The target is UPF0235 protein E6J17_04835, from the Terrabacteria group.

Target sequence: MTENEVRFAVRLTPRGGSDAVEGVVDGVLRARVAAPPVEGAANQALLRLLADELGVARRAVRLVAGAAGRQKLVVVEGMTPGEVLARWPGLRV

Starting nanobody sequence: QVQLQESGGGLVQAGGSLRLSCAASGNIISTHPMGWYRQAPGKEREFVAAIMVNGIIFYADSVKGRFTISRDNAKNTVYLQMNSLKPEDTAVYYCASLSGEYWGQGTQVTVSS

In silico complex, binder last:
């Protein structure tokens, strides 16, 4: 059982001018980061952004799948599905 | 209450194939992100594959290119086609919703060298 972990899909836009969560579309979180899509920089910026937005430690947010590509499966430790849904209504978790 | 039941596990030679099925007793396959996980003895459970409600699919790096997740919403069933099996794929395979609300009992897959 994956108690206190929640997984959700993110569509990431690199080179987006700034780091921001843009909202939820079709059950997927949309996010943009300023970082370029090279050597994991965009992925690391995404994980930092999500950790800051959720108020969790940076190491609590990890990439499960999708390292190469804009569709990411992310896991967050230390939160319940309900807590994540309260922050981002409409997300499919 | 909704239950998930896996089937299709068994013993197979390395390089072989198996197809796992996960039947739901209620209508949750079309409305919940679903996934497959596996656990080998003495190891932590690990992610294998997921299919999102909108059809986006994810795989663990260790199975990408060999395993295929799919679903049949009309039959309330999720599948895992496993090709090119290796001894390190030996584990109990679980079907679950990504939320962790629904879990199957697991089906044993054993890959002999």
């Amino acid at each position: 059982m994956t108690e206190n972990e929640v997984r959700f899909a993110v569509r990431l836009t690199p080179r987006g001018g700034s780091d921001a969560v843009e909202g939820v579309v079709d059950g997927v979180l949309r996010a943009r980061v300023a970082a370029p899509p090279v050597e994991g920089a965009a992925n690391q910026a995404l994980l930092r952004l999500l950790a800051d937005e959720l108020g969790v430690a940076r190491r609590a947010v990890r990439l499960v799948a999708g390292a190469a590509g804009r569709q990411k499966l992310v896991v967050v430790e230390g939160m319940t599905p309900g807590e994540v849904l309260a922050r981002w209504p409409g997300l499919r978790v | 209450q909704v239950q998930l039941q896996e089937s299709g596990g068994g013993l197979v030679q390395a390089g072989g194939s198996l197809r796992l099925s996960c039947a739901a007793s209620g209508n949750i396959i079309s409305t919940h992100p679903m996934g497959w996980y596996r656990q080998a003895p003495g190891k932590e459970r690990e992610f294998v594959a997921a299919i999102m409600v909108n059809g986006i699919i994810f795989y663990a790096d260790s199975v990408k290119g060999r395993f295929t997740i799919s679903r049949d919403n009309a039959k309330n069933t999720v599948y895992l086609q496993m090709n090119s099996l290796k001894p390190e794929d030996t584990a109990v395979y679980y079907c679950a919703s990504l939320s962790g609300e629904y879990w199957g009992q697991g089906t044993q897959v054993t890959v002999s060298s």

Every structure and binding outcome here comes from computation rather than experiment.

The first mutant makes three replacements in the nanobody, P33Q, N54T and E101Q, and is a better predicted binder than the starting design. In CDR1, P33 rests against the target's R92. Glutamine keeps that contact and adds a hydrogen bond to the R92 backbone, which proline's side chain cannot make. Position 54 in CDR2 only grazes target D26 and V28 either way, and position 101 in CDR3 has no lasting contact. The binder's M52 also gains contact with target L73. No single replacement can take the credit, and all three carry forward as the parent sequence.

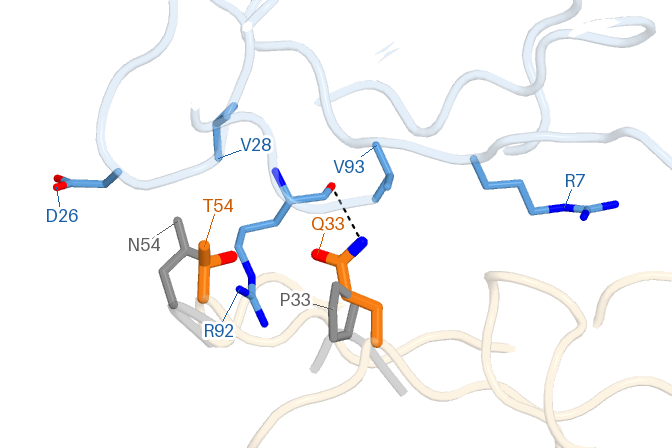
P33Q and N54T near target R7, D26, V28, R92 and V93, with old side chains in gray, new ones in orange and target residues in blue. In every panel, a dashed line is a polar contact in that particular model; some don't hold up in repeat predictions, and the text doesn't count them.

With F58Y, L98I and S99T, predicted affinity falls sharply. In the parent sequence, F58 of CDR2 nestles among target A9, A65, Q71, K72 and L73, while in CDR3, L98 leans on target R7 and S99 brushes E5. The mutant cannot be placed reliably on the target, so its contacts cannot tell us which of these conservative changes matters.

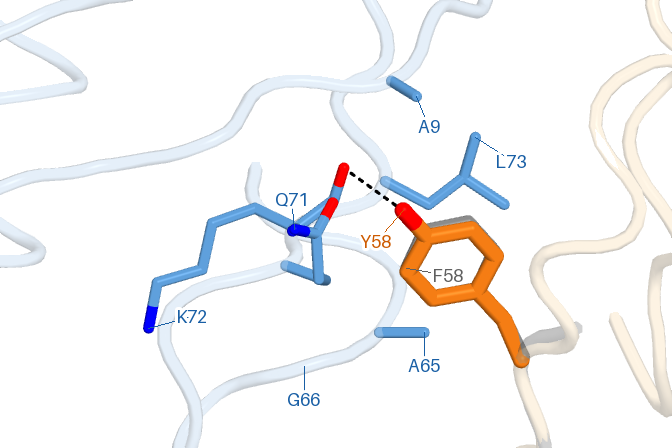
F58Y among target A9, A65, G66, Q71, K72 and L73.

V53E, alone in CDR2, is predicted to impair binding. Valine lies against target R92, and glutamate keeps that contact while adding a salt bridge. The contacts alone do not explain the loss. One possibility is that pairing the charges fails to repay the cost of stripping water from them.

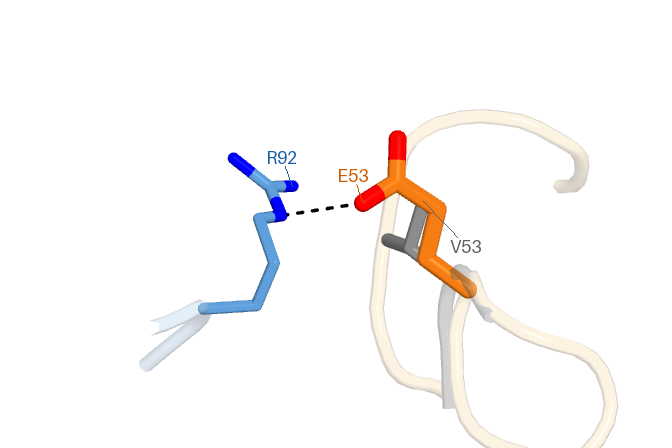
V53E beside target R92.

Next door, M52I makes a poorer predicted binder. The methionine reaches target F8 and L73, whereas isoleucine only skims L73. Both side chains are hydrophobic, so the likely difference is shape: a long, flexible chain can reach a patch that a shorter, branched one largely misses.

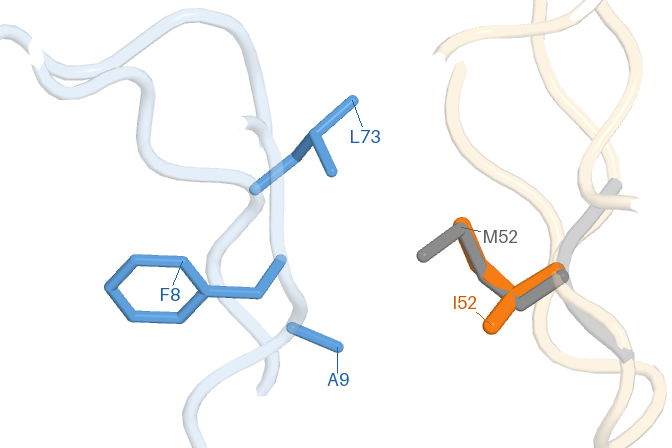
M52I with target F8, A9 and L73.

Combining T31W, V53Y and L98Q is predicted to impair binding severely. Y53 keeps the contact with target R92, extends to D26 and G27, and hydrogen-bonds to the D26 backbone. W31 in CDR1, like the threonine before it, hardly meets R92. Meanwhile, Q98 trades leucine's firm contact with target R7 for glancing ones with R7 and L73, and target A9 loses the binder's F58 while gaining M52. The losses at 58 and 98 may outweigh the additions, though the replacements cannot be judged separately.

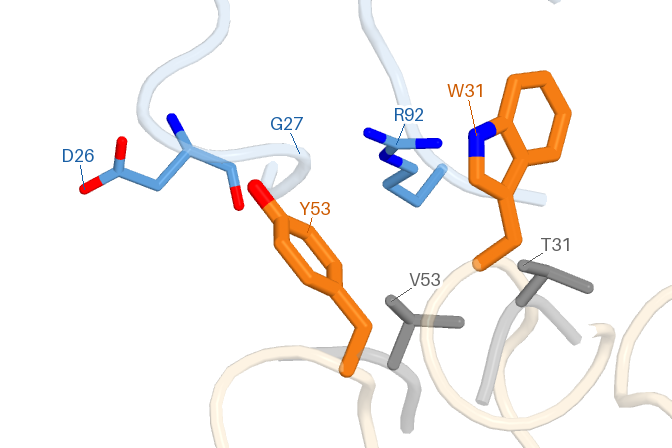
V53Y and T31W near target D26, G27 and R92.

The mutant carrying H32D, Q33N and T54G leaves predicted affinity about the same. Position 32 in CDR1 has no stable contact in either form, and G54 gives up a faint touch on target D26 and V28. The shorter N33 loses the hydrogen bond to target R92 and only grazes R92 and V93. That bond therefore seems dispensable, at least in this combination. The parent sequence stays as it is.

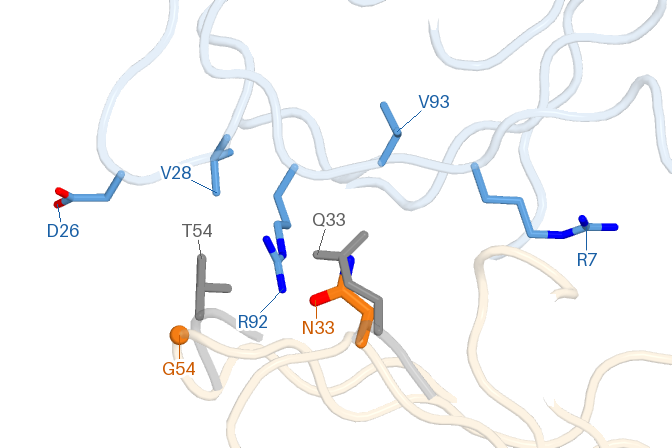
Q33N and T54G with target R7, D26, V28, R92 and V93.

T31S, I56V and F58Y together give a far poorer predicted binder. In the parent sequence, T31 lightly touches target R92, I56 in CDR2 sits against Q71, and F58 fills the patch around A9 and L73. No dependable complex emerges for the mutant. F58Y has now appeared in two large losses with different companions, which suggests that this patch has trouble accommodating tyrosine's hydroxyl.

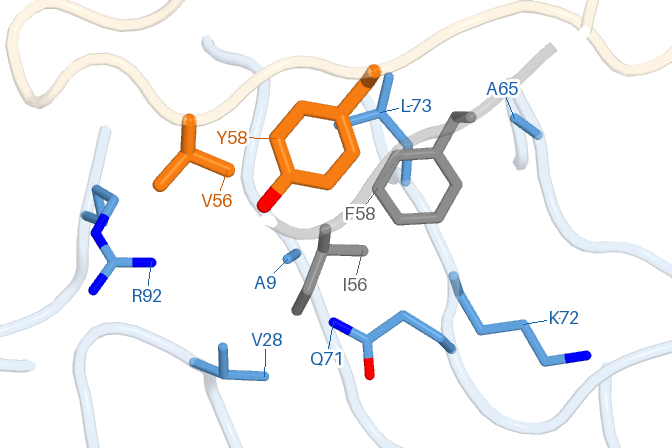
F58Y and I56V near target A9, A65, Q71, K72 and L73.

Predicted affinity falls steeply with the single CDR2 replacement A50I. Alanine scarcely reaches target L73, while isoleucine presses against it. The binder's Q33 also gains a hydrogen bond to the backbone of target R7, and T54 meets target G27. These added contacts do not account for the loss, but the extra bulk may push the nanobody into a less favorable fit.

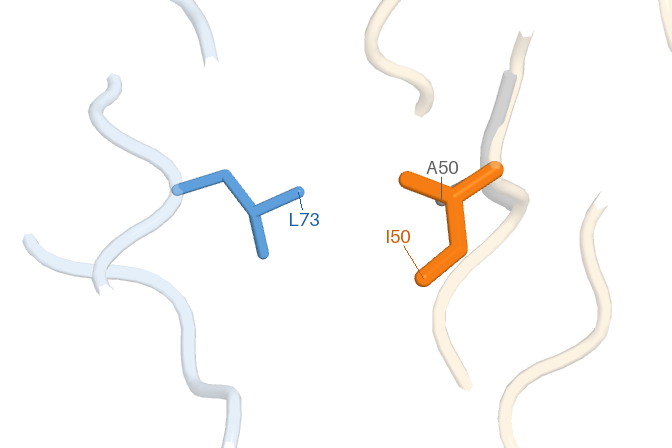
A50I beside target L73.

I56L makes essentially no difference to predicted binding and is not carried forward. Leucine lies against target Q71 just as isoleucine does. The two have the same size and differ in where they branch, a detail to which this contact appears insensitive.

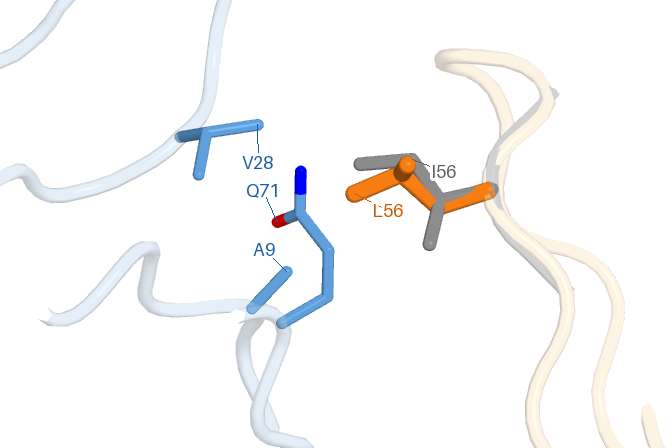
I56L with target A9, V28 and Q71.

A mutant with I56Y, F58Q and Y59P, all in CDR2, is a much poorer predicted binder. The original residues touch target Q71, the patch around L73 and, faintly, A65, but the mutant has no trustworthy placement to compare. Glutamine removes the aromatic ring at 58, and proline could distort the backbone beside it. Either is a plausible cause, and the larger residue at 56 may contribute too.

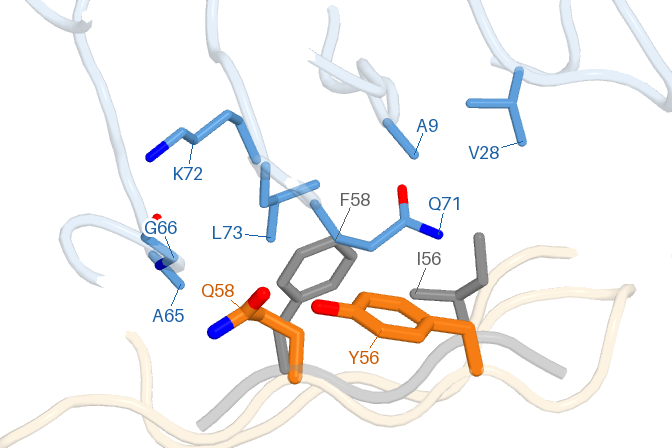
F58Q and I56Y laid onto the pose of the parent sequence, near target A9, A65, Q71, K72 and L73.

Predicted affinity falls with I29S, Q33P and T54N. Two of these restore starting residues: P33 still touches target R92 but loses the hydrogen bond, and N54 stays at the fringe of target D26 and V28. Position 29 in CDR1 has no persistent contact, and the binder's M52 picks up target A9. Since Q101 is still present, the result hints that the earlier gain owed something to position 33 or 54, although I29S clouds the comparison.

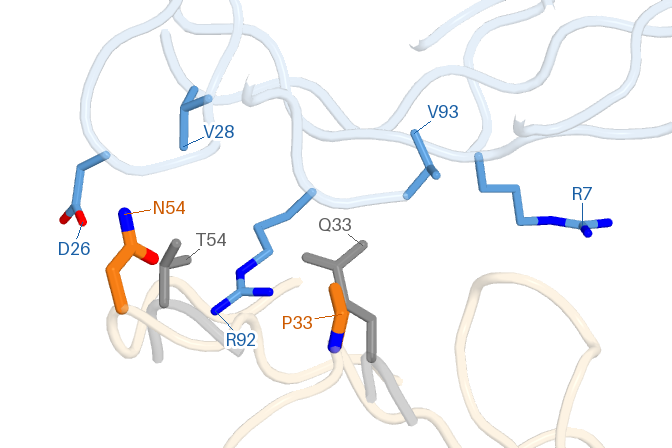
Q33P and T54N near target R7, D26, V28, R92 and V93.

Together, Q33Y, A50E and T54I are predicted to impair binding greatly. They replace the glutamine bonded to target R92, the alanine near L73 and the threonine near D26 and V28, and the resulting binding geometry is uncertain. A50E is a reasonable suspect because it brings both bulk and charge toward a hydrophobic residue, but the large ring at 33 could also be responsible.

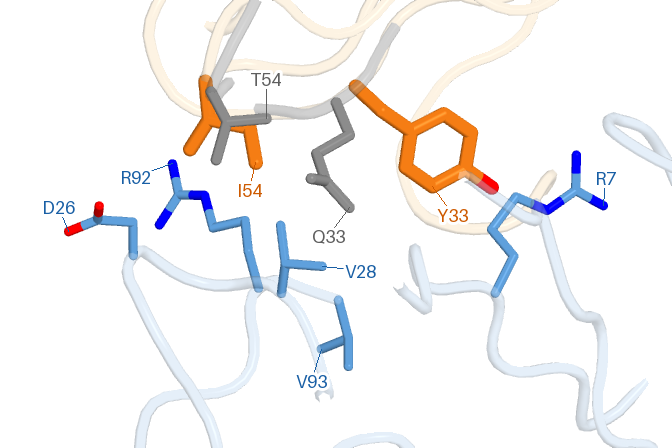
Q33Y and T54I with target R7, D26, V28, R92 and V93.

The combination of A50K, Y59D and L98I yields a far poorer predicted binder. The parent sequence uses these positions for light contacts with target L73 and A65 and a firmer one with R7, while the mutant finds no convincing position on the target. The cause is not isolated, but isoleucine, glutamate and lysine at 50 have all accompanied large losses, consistent with a need for something small.

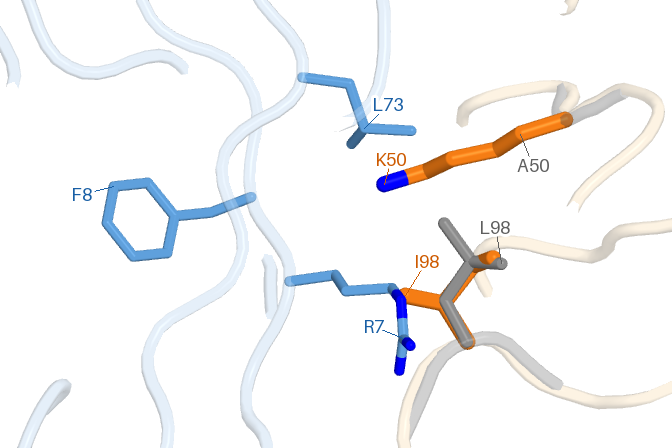
A50K and L98I laid onto the pose of the parent sequence, with target R7, F8 and L73.

With G100Y in CDR3, predicted affinity rises. Glycine has no regular contact with the target, whereas tyrosine lays its ring against P81 and V93, nonpolar target residues well suited to an aromatic face. The binder's L98 also gains a backbone hydrogen bond to target R7, S99 meets target V6, and M52 reaches target A9. The ring may anchor the loop so that its neighbors sit better. This mutant becomes the parent sequence, adding G100Y to P33Q, N54T and E101Q.

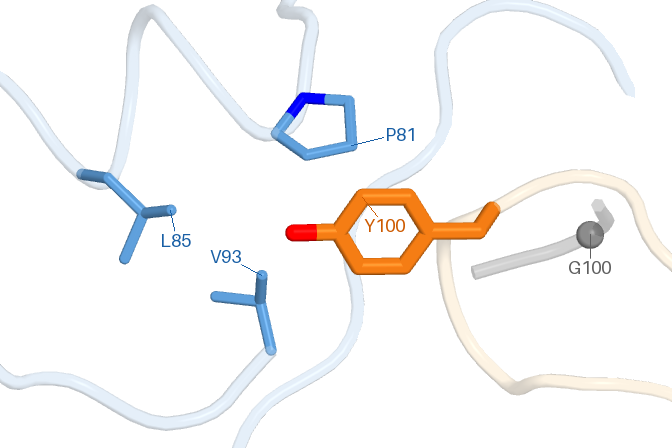
G100Y with target P81, L85 and V93.

S99F is predicted to impair binding relative to this new parent sequence. Serine touches target V6 and V93 and hydrogen-bonds to the R7 backbone. Phenylalanine instead contacts P81 and V93, the surface that Y100 uses. The binder's L98 loses its backbone bond to R7, and Q33 leaves target R92 to bond with the R7 backbone. A small polar residue seems better able to hold CDR3 close to this target strand.

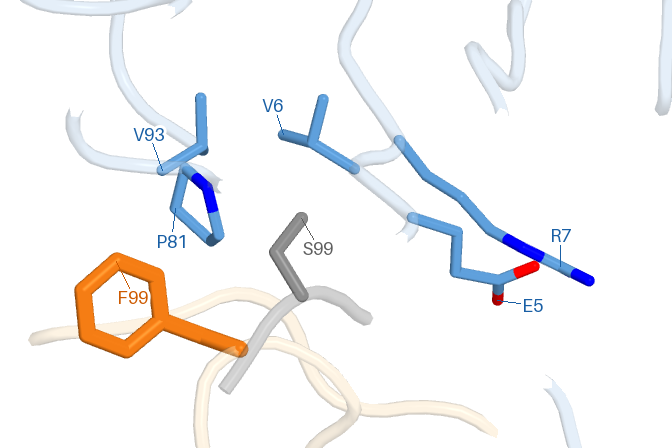
S99F among target E5, V6, R7, P81 and V93.

Y100F, which removes only a hydroxyl, gives a poorer predicted binder. The ring moves from target P81 and V93 to M1 and R7. The binder's L98 loses its backbone bond to R7, S99 loses target V6, and target L73 now meets L98 instead of M52. No hydrogen bond is evident for the tyrosine hydroxyl, so its role is unclear, but it may favor the ring position that keeps the loop seated.

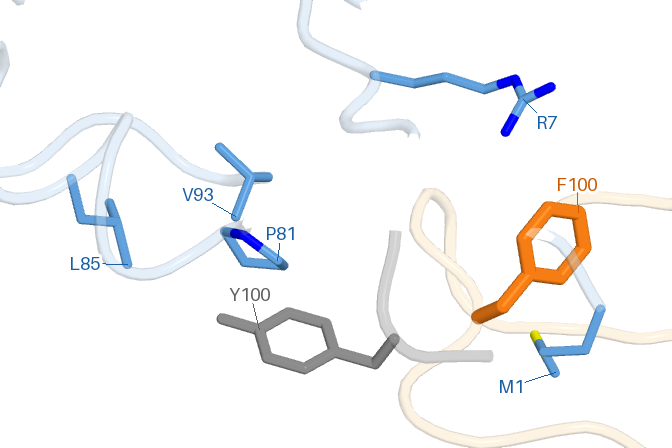
Y100F with target M1, R7, P81, L85 and V93.

When H32R, F58I and Y100L are combined, predicted affinity falls a long way. H32 has no steady partner, but F58 covers the patch around target L73, and Y100 covers target P81 and V93. The mutant cannot be modelled in a reliable complex. Exchanging both rings for smaller aliphatic side chains plausibly weakens two parts of the interface at once.

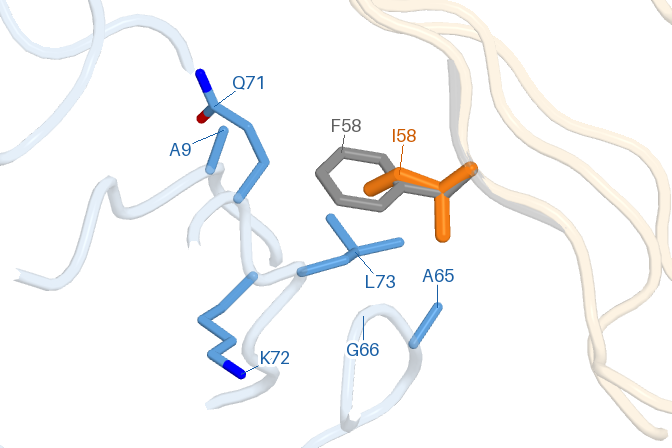
F58I laid onto the pose of the parent sequence, among target A9, A65, G66, Q71, K72 and L73.

F58I on its own is a far poorer predicted binder. Phenylalanine spans target A9, A65, Q71, K72 and L73, and with isoleucine there is again no credible bound arrangement. Here the loss can be assigned to position 58. Hydrophobicity alone is apparently not enough, and the site probably needs the breadth of a flat ring.

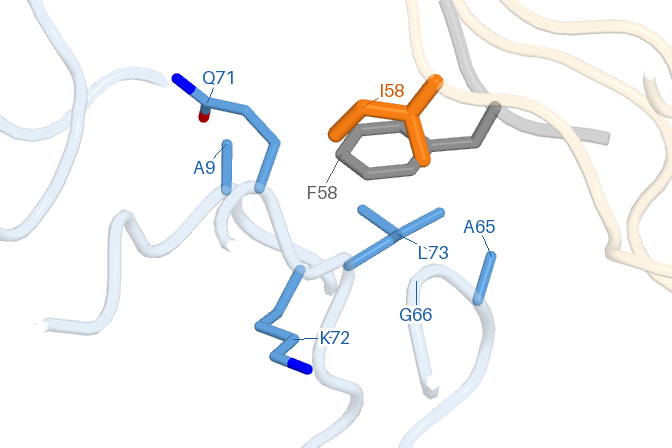
F58I with target A9, A65, G66, Q71, K72 and L73.

In CDR1, Q33W is predicted to impair binding heavily. Tryptophan retains the hydrogen bond to the target's R92 backbone and the contact with V93, but it stops lying against R92 and reaches A9 and L73. The binder's M52 shifts from L73 to R92, and S99 loses target V6. The large ring seems to compete for a surface that M52 already covers, disturbing the surrounding fit.

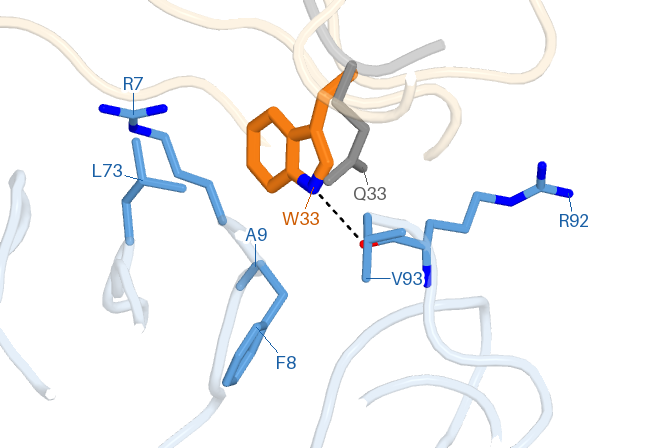
Q33W among target R7, F8, A9, L73, R92 and V93.

The best design overall carries P33Q, N54T, G100Y and E101Q. It is a far better predicted binder than the starting nanobody, and its interface is modelled with confidence.

Final sequence: QVQLQESGGGLVQAGGSLRLSCAASGNIISTHQMGWYRQAPGKEREFVAAIMVTGIIFYADSVKGRFTISRDNAKNTVYLQMNSLKPEDTAVYYCASLSYQYWGQGTQVTVSS

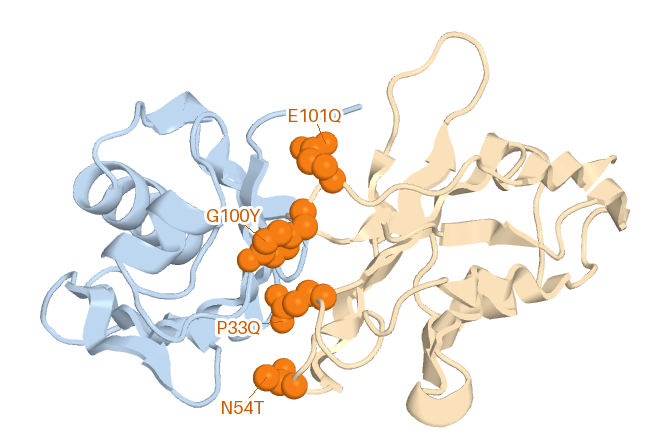
The whole final complex, with the target in pale blue, the binder in pale orange and the side chains that differ from the start as orange spheres.

For this target, the predictions favor two particular aromatic residues in the binder. Phenylalanine at 58 covers the strand surface formed by target A9, A65, Q71, K72 and L73. Isoleucine there causes a large predicted loss, and tyrosine and glutamine accompany large losses in combined mutants. Tyrosine at 100 covers target P81 and V93, and does better than either glycine or phenylalanine.

Around these rings, the predictions favor a small alanine at 50, a flexible methionine at 52 and valine over glutamate at 53, while isoleucine and leucine serve about equally at 56. In CDR3, the best design keeps L98 and a small, polar S99, both hydrogen-bonded to target R7. Glutamine at 33 suits target R92 and V93, although asparagine is tolerated in one combination. The binder's T31 hydrogen-bonds to target R92 through its backbone. Its framework contributes as well, through positions that were never varied: Y37 bonds to target R7, F47 lies against V64, A65 and L73, and W103 meets M1.

The predictions argue against adding bulk at binder positions 33, 50 and 99, or swapping either key ring for a near relative. They also caution against judging a replacement by the contacts it adds, since a new salt bridge at 53 and closer packing at 50 both come with lower predicted affinity. The one gain traceable to a single replacement comes from giving an idle position a nonpolar patch to cover while its neighbors keep their place on the target.